# Mutating a nanobody against a phosphodiesterase GAF domain

The target is the GAF domain of chicken cone cGMP-specific 3',5'-cyclic phosphodiesterase subunit alpha': SMEKIVHKTLQRLSQLLARDRCSMFICRSRNGIPEVATRLLNVTPTSKFEDNLVNPDKETVFPLDIGIAGWVAHTKKFFNIPDVKKNNHFSDYLDKKTGYTTVNMMAIPITQGKEVLAVVMALNKLNASEFSKEDEEVFKKYLNFISLVL

The starting binder is a nanobody, numbered sequentially along its chain: QVQLVESGGGLVQAGGSLRLSCAASGFTGSADFMAWYRQAPGKQRELVAAIIDDDYIYYADFVKGRFTISRGNAKNTVYLQMNSLSVEDTAVYYCATAFETGGFRLDFYWGQGTQVTVSS

Co-folded model of the target and the binder:
Amino acid sequence: SMEKIVHKTLQRLSQLLARDRCSMFICRSRNGIPEVATRLLNVTPTSKFEDNLVNPDKETVFPLDIGIAGWVAHTKKFFNIPDVKKNNHFSDYLDKKTGYTTVNMMAIPITQGKEVLAVVMALNKLNASEFSKEDEEVFKKYLNFISLVL
Amino acid sequence: QVQLVESGGGLVQAGGSLRLSCAASGFTGSADFMAWYRQAPGKQRELVAAIIDDDYIYYADFVKGRFTISRGNAKNTVYLQMNSLSVEDTAVYYCATAFETGGFRLDFYWGQGTQVTVSS
């Protein structure tokens, strides 16, 4: 499944990209209205897929105009965000719900043709204040190729 | 222009082995991503195995340790060693690659396919 492929890729990246954790939102339409929903949460270098997969009855759902995931889904672009508090699209709702503090992130769409299927995020660069250009290239390389195996 | 050429398909008895090869050409540099897909009659094309660089390898669940993807000495060649073949493995096998173009867009390329037929 897409979720398993993304999770495996994020685990492989843990040796190449120093970040605290990763997450994934799926993109879907309900009653003709686009939205994003949590699908993988708290992916760490040692976490197991079964523990990171969000139960359907515990999803957190956002319309596209709230939060970074929706912004990525709408624009279909990669972003490196050095300080989420300075980004007008950032919502801290999920952080407050989970007790986590996001400071910086990278976010990338997973696409098939013109459609965005999911948004993957790397959260909080370890031992630095922001993700570097090298971090961007590694993250993009591995996540962009996921579209080829779907 | 990018081209992929598969070879190594054929007729084999159940329990047998085949080795597929794919050579990619028509570009500069290396093909960091390469993959094998298959399509049986009346079914959708499905991923068999993929490799990024020399070290990140993915296999579909149905492979169950029977197939091995690897690269040749030149990174633009990929192999699929298929062991313990069964009738369910009968399909056309396709090689694929992709390149990132500017703006984070991936251009995806396919070979013509090579037939694998497994008889009982």

All structures and outcomes here are computed predictions, and none has been tested by experiment.

1. What happens if we change the binder's Asp32 to Trp in CDR1, together with Asp55 to Gln and Ile57 to Leu in CDR2? The mutant scores below the starting design, which stays as the reference, our best design so far. Two negative charges go and a bulky ring arrives, but neither binder has a reliable placement on the target, so contacts cannot explain the result.

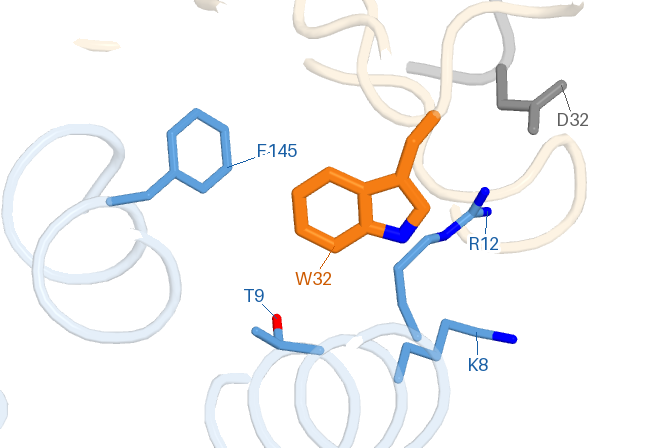
Asp32 to Trp, with the old binder laid onto the new pose, the old side chain gray, the new one orange and target Lys8, Thr9, Arg12 and Phe145 blue. These views use one predicted model apiece and draw its polar contacts as dashes; a bond that most other predictions lack is treated as absent in the text.

2. How does a smaller step fare, Tyr56 to Phe in CDR2? It is predicted to impair binding. The ring stays and only its hydroxyl is removed, but with the pose uncertain before and after, we cannot assign that hydroxyl a partner.

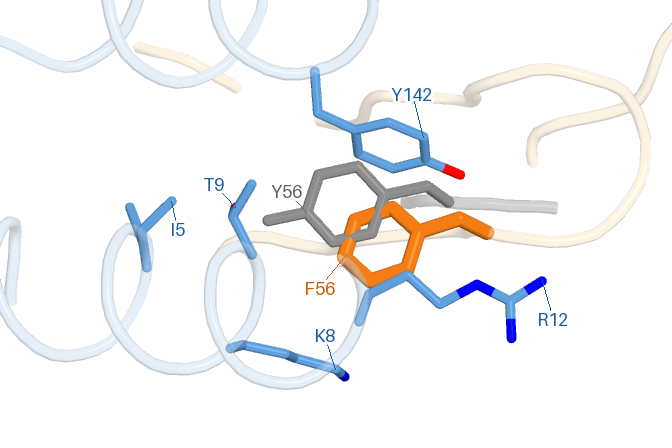
Tyr56 to Phe, with target Lys8, Thr9, Arg12 and Tyr142.

3. What if all three loops change, with Phe33 to Ile, Asp55 to Thr and Gly103 to Thr? Computed binding goes down. Each new side chain branches close to the backbone, which tends to restrict a loop, but the binder still finds no dependable position and the cause remains open.

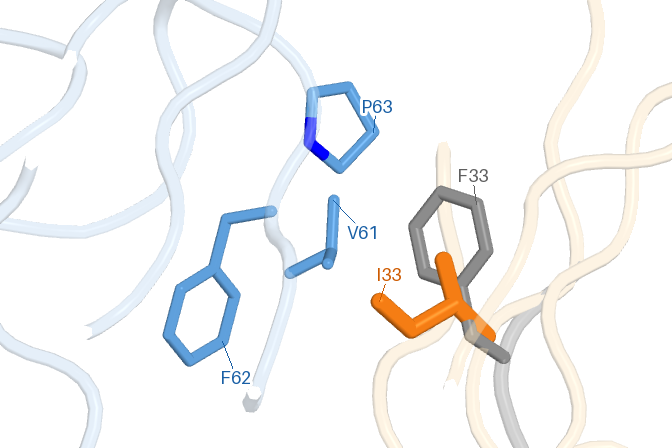
Phe33 to Ile, the old binder laid onto the new pose, with target Val61, Phe62 and Pro63.

4. Do larger rings in CDR2, Tyr56 to Trp and Tyr58 to Trp, make a difference alongside Asp32 to Glu? The combination is predicted to be deleterious. More aromatic surface and a longer acid leave the pose unresolved, and the starting design remains the reference.

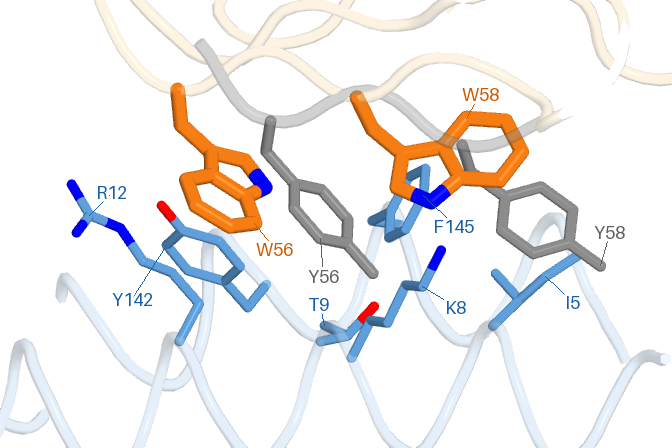
Tyr56 to Trp and Tyr58 to Trp, with target Ile5, Thr9, Arg12, Tyr142 and Phe145.

5. And what of Tyr56 to Met, with Phe104 to Asp and Phe108 to Met in CDR3? The modelled interface improves greatly, and a credible pose appears on the target's helices. Met56 lies against target Thr9, Arg12 and Tyr142, Met108 meets target Leu148, and Asp104 has no consistent partner. Flexible methionines may settle more easily than the original rings, but no single mutation can take the credit. All three enter the new reference.

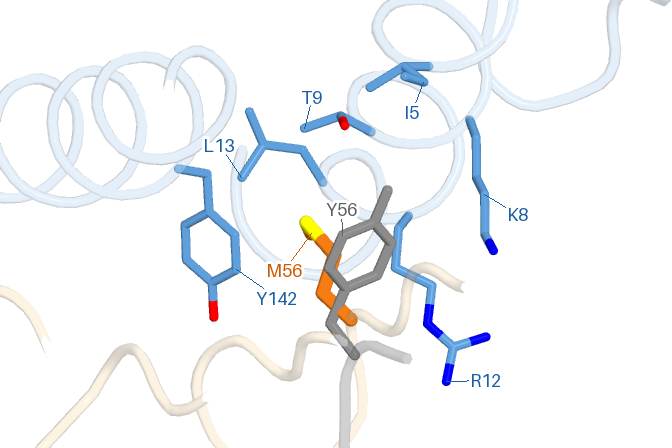
Tyr56 to Met, with target Thr9, Arg12, Leu13 and Tyr142.

6. What follows from Phe33 to Val alone, in CDR1? Computed binding falls sharply. Phe33 rests on target Phe145 and Leu148. Valine still reaches both, and target Asn144 too, but the binder shifts. Despite some new contacts elsewhere, its Asp32 loses a salt bridge to target Lys141 and its framework Leu47 leaves target Val149. The large ring probably sets a spacing on which these other interactions depend.

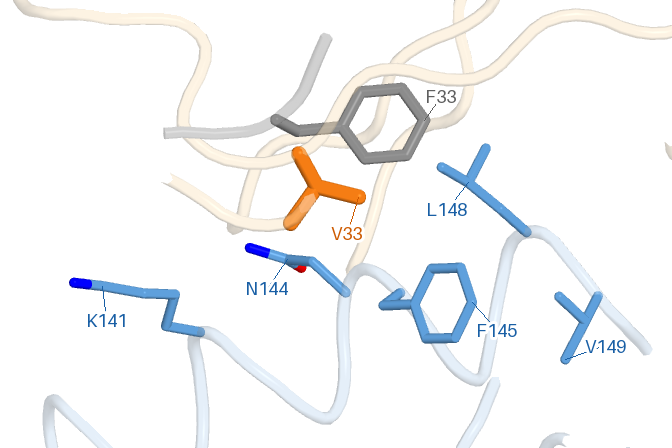
Phe33 to Val, with target Lys141, Asn144, Phe145, Leu148 and Val149.

7. How do Met56 to Phe, Ile57 to Val and Gly103 to Phe fare together? They score slightly above the reference and are carried forward. Phe56 keeps the methionine's partners and adds target Lys8. Residue 57 hydrogen bonds to that lysine through its backbone, as either isoleucine or valine, while residue 103 makes no lasting contact. The broad ring at 56 is a plausible, unisolated source of the gain. Phenylalanine here lost ground in mutant 2, but against tyrosine and in a binder without a settled pose.

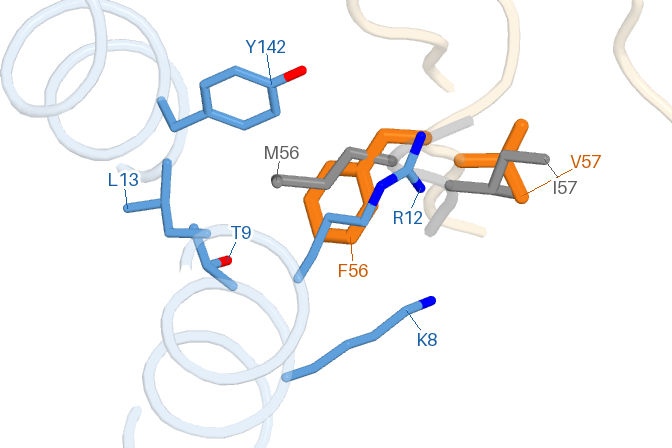
Met56 to Phe and Ile57 to Val, with target Lys8, Thr9, Arg12 and Tyr142.

8. What if we trim side chains, with Phe33 to Val, Asp53 to Gly and Tyr58 to Ser? The mutant scores far below the reference and can no longer be placed reliably. In CDR2, Asp53 normally forms a salt bridge with target Lys141 and a hydrogen bond to target Tyr142, while Tyr58 covers target Ile5 and Val149 and hydrogen bonds to target Thr9. Removing these groups along with the Phe33 ring probably strips away polar and nonpolar support at once.

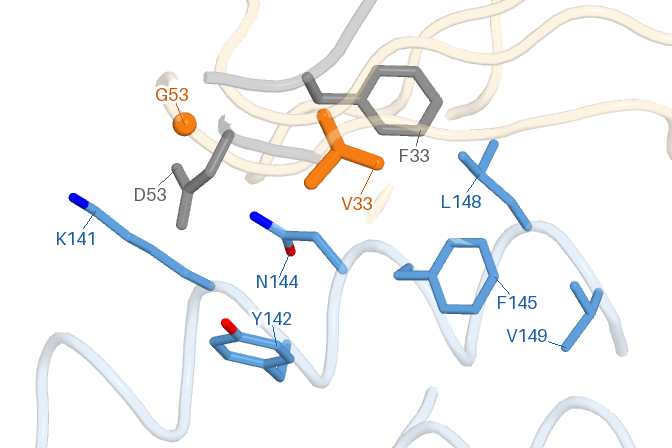
Phe33 to Val and Asp53 to Gly, with target Lys141, Tyr142, Phe145 and Leu148.

9. What happens when each residue keeps its chemical class, as in Phe33 to Leu, Asp55 to Glu and Tyr58 to Trp? The modelled interface deteriorates markedly, and the pose moves. Leu33 retains the old ring's partners, but the Asp55 salt bridge to target Arg12 gives way to a backbone hydrogen bond. Trp58 touches target Ile5 and Phe145, giving up target Val149 and Thr9, and binder Asp53 loses its hydrogen bond to target Tyr142. Length and shape seem to matter as well as class.

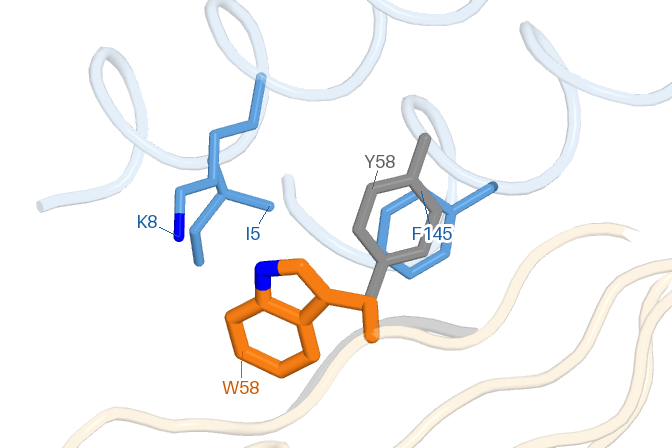
Tyr58 to Trp, the old binder laid onto the new pose, with target Ile5, Lys8 and Phe145.

10. Is there anything to gain from Ala98 to Ile in CDR3? It is predicted to be strongly deleterious. Alanine only grazes target Phe145 and Leu148, which might suggest a gap to fill, yet with isoleucine the pose becomes uncertain. There is probably too little room for a larger side chain.

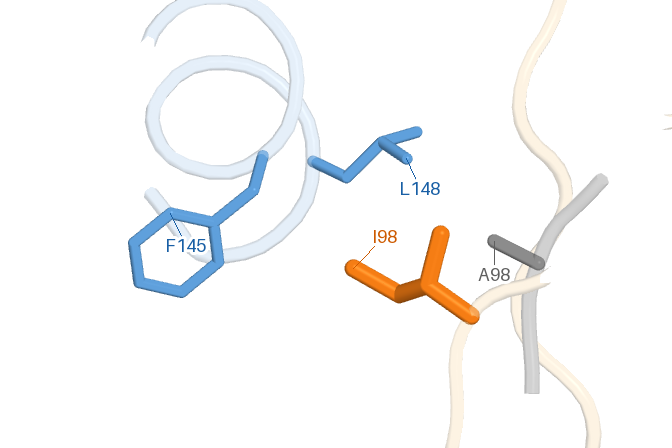
Ala98 to Ile, with target Phe145 and Leu148.

11. How does CDR2 take Ala50 to Leu, Asp53 to Tyr and Phe56 to Asn? Computed binding drops steeply, and no trustworthy pose remains. Ala50, which just brushes target Val149, gains bulk. The charge facing target Lys141 disappears, as does the ring spanning target Lys8, Thr9, Arg12 and Tyr142. Any of these could be responsible.

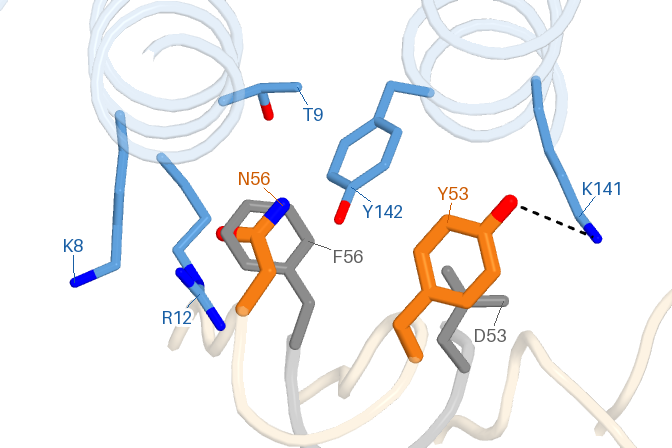
Phe56 to Asn and Asp53 to Tyr, with target Lys8, Arg12, Lys141 and Tyr142.

12. What about a hydrophobic set, Ile52 to Leu, Tyr58 to Leu and Ala98 to Trp? It is predicted to impair binding severely, leaving the binder's position unclear. In the reference, Ile52 of CDR2 fits against target Tyr142 and Phe145, and leucine branches differently. Position 58 loses both ring and hydroxyl. Crowding by Trp98 would agree with mutant 10, though the effects cannot be separated.

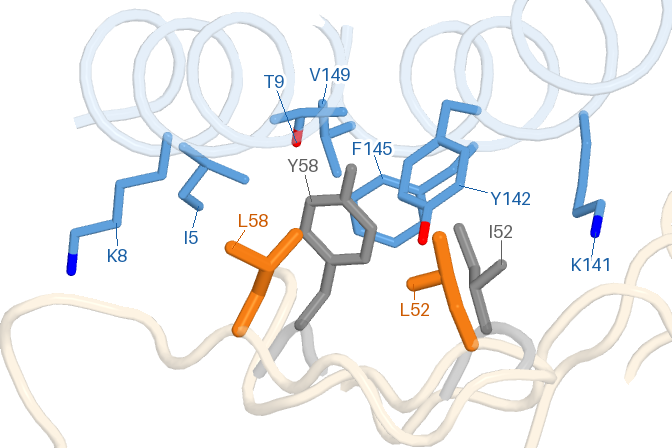
Tyr58 to Leu and Ile52 to Leu, with target Ile5, Thr9, Tyr142, Phe145 and Val149.

13. What does Tyr58 to Ser do by itself? This mutant scores below the reference. Serine has a hydroxyl but lacks the reach: packing on target Ile5 and the hydrogen bond to target Thr9 vanish, leaving a faint touch on target Val149. Binder Phe56 also loses target Lys8, so the tyrosine may help position its neighbor.

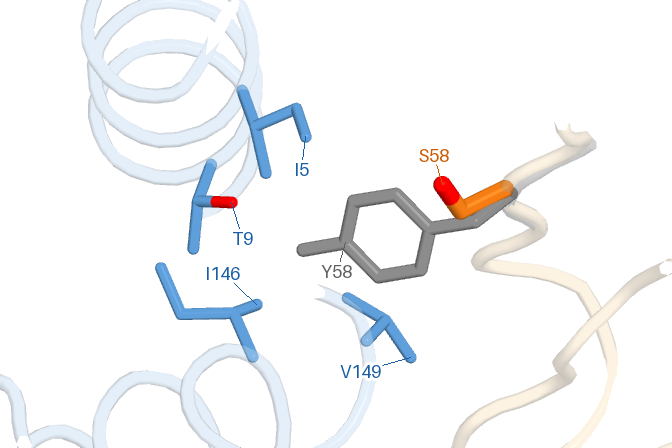
Tyr58 to Ser, with target Ile5, Thr9, Ile146 and Val149.

14. Which way does Glu100 to Leu in CDR3 go? It is predicted to be slightly beneficial, and the mutant becomes the reference. The glutamate has no regular partner, whereas leucine lies against target Lys140 and Asn144. A lysine offers a hydrocarbon stem as well as a charge, which may suit leucine. Binder Asp104 loses a salt bridge that it has by now formed with the same lysine, perhaps limiting the gain.

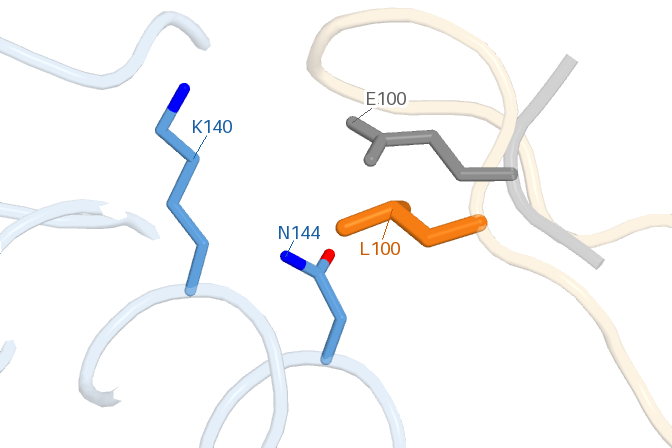
Glu100 to Leu, with target Lys140 and Asn144.

15. Does Met108 to Leu, further along CDR3, change anything? It is predicted to be about neutral, and the reference keeps methionine. Either side chain meets target Leu148, suggesting that a medium-sized nonpolar group suffices. Contacts appear elsewhere, including binder Phe33 with target Val149, without a clear benefit.

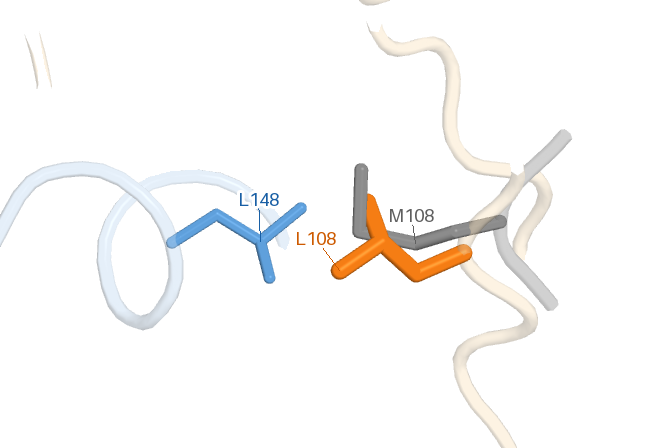
Met108 to Leu, with target Leu148.

16. What if Phe56 to Tyr restores the original residue? Computed binding probably goes down, and phenylalanine stays. Tyrosine keeps the ring's partners, adds target Phe145 and hydrogen bonds to the side chain and backbone of target Thr9. In CDR3, however, Leu100 loses target Lys140 and Leu106 loses target Phe145. Accommodating the hydroxyl may cost more than its hydrogen bonds return in this pose.

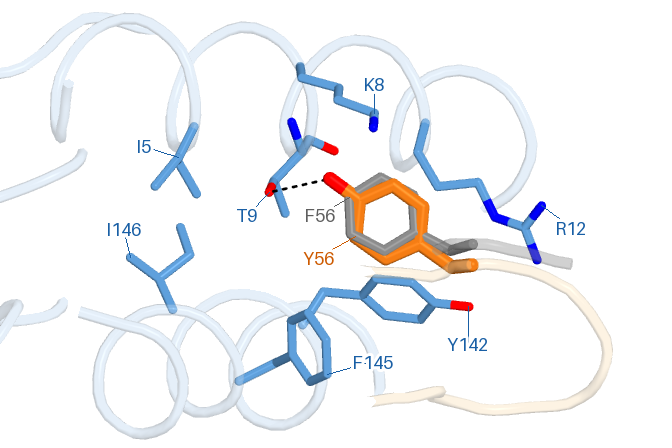
Phe56 to Tyr, with target Lys8, Thr9, Arg12, Tyr142 and Phe145.

17. How does Asp53 to Trp fare on its own? The modelled interface deteriorates. Aspartate engages target Lys141 and Tyr142, while tryptophan lies on target Lys8, Thr9 and Arg12 in a shifted pose. New contacts form, but binder Asp32 loses its salt bridge to target Lys141 and binder Phe33 leaves target Leu148. The small acid appears to help hold the binder in register.

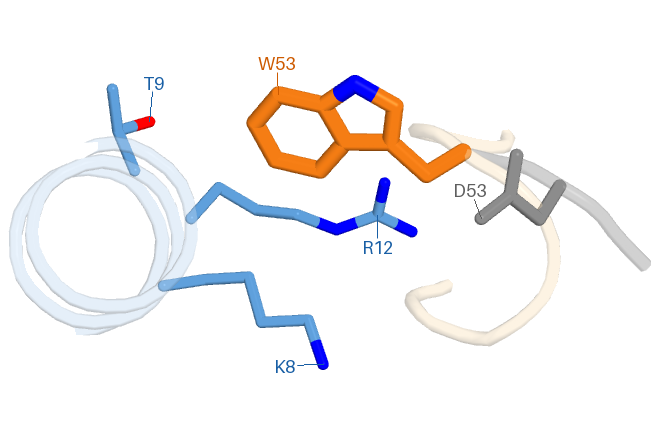
Asp53 to Trp, the old binder laid onto the new pose, with target Lys8, Thr9 and Arg12.

18. What comes of Phe33 to Val and Asp53 to Gly when paired with Phe103 to Asn? The mutant scores far below the reference and has no convincing pose. Phe103 has no stable target contact to lose, so the missing ring at 33 and acid at 53 are the likelier causes. Keeping Tyr58, which mutant 8 lacks, is not enough to compensate.

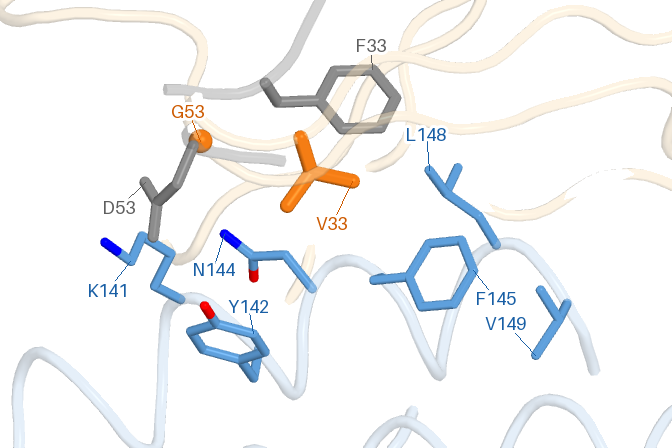
Phe33 to Val and Asp53 to Gly, with target Lys141, Tyr142, Phe145 and Leu148.

The best design overall is mutant 14, carrying Tyr56 to Phe, Ile57 to Val, Glu100 to Leu, Gly103 to Phe, Phe104 to Asp and Phe108 to Met. It scores far above the start, with moderate confidence in its predicted interface: QVQLVESGGGLVQAGGSLRLSCAASGFTGSADFMAWYRQAPGKQRELVAAIIDDDFVYYADFVKGRFTISRGNAKNTVYLQMNSLSVEDTAVYYCATAFLTGFDRLDMYWGQGTQVTVSS

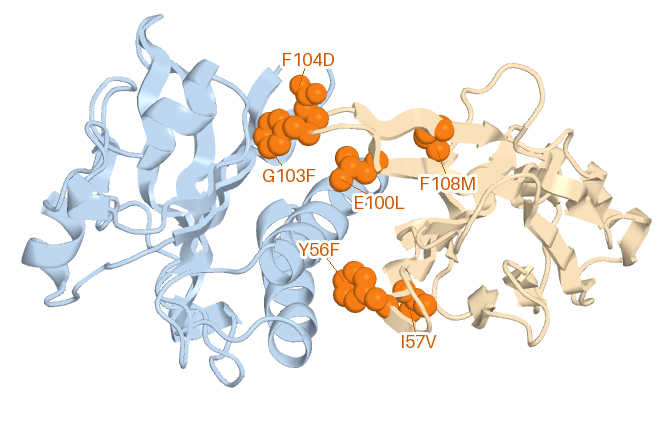
The final complex, with the target pale blue, the binder pale orange and side chains that differ from the start as orange spheres.

So what does this target want from a binder? The predictions favor nonpolar cover for its helical surface around Phe145, Leu148 and Val149, supplied by binder Phe33, Leu47, Ile52, Leu106 and either methionine or leucine at 108. On the target helix running through Ile5 to Arg12, they favor binder Phe56 and Tyr58, with the backbone of residue 57 bonding to target Lys8. Short acids meet the target's positive charges: binder Asp32 and Asp53 pair with target Lys141, and binder Asp55 with target Arg12. Leucine at 100 adds a little against target Lys140 and Asn144.

The predictions argue against shrinking the binder's rings at 33 and 58, enlarging Ala98 or replacing Asp53, and probably against a hydroxyl on Phe56. They favor mutations that add packing while preserving the pose, since new contacts in the shifted poses do not make up for those lost.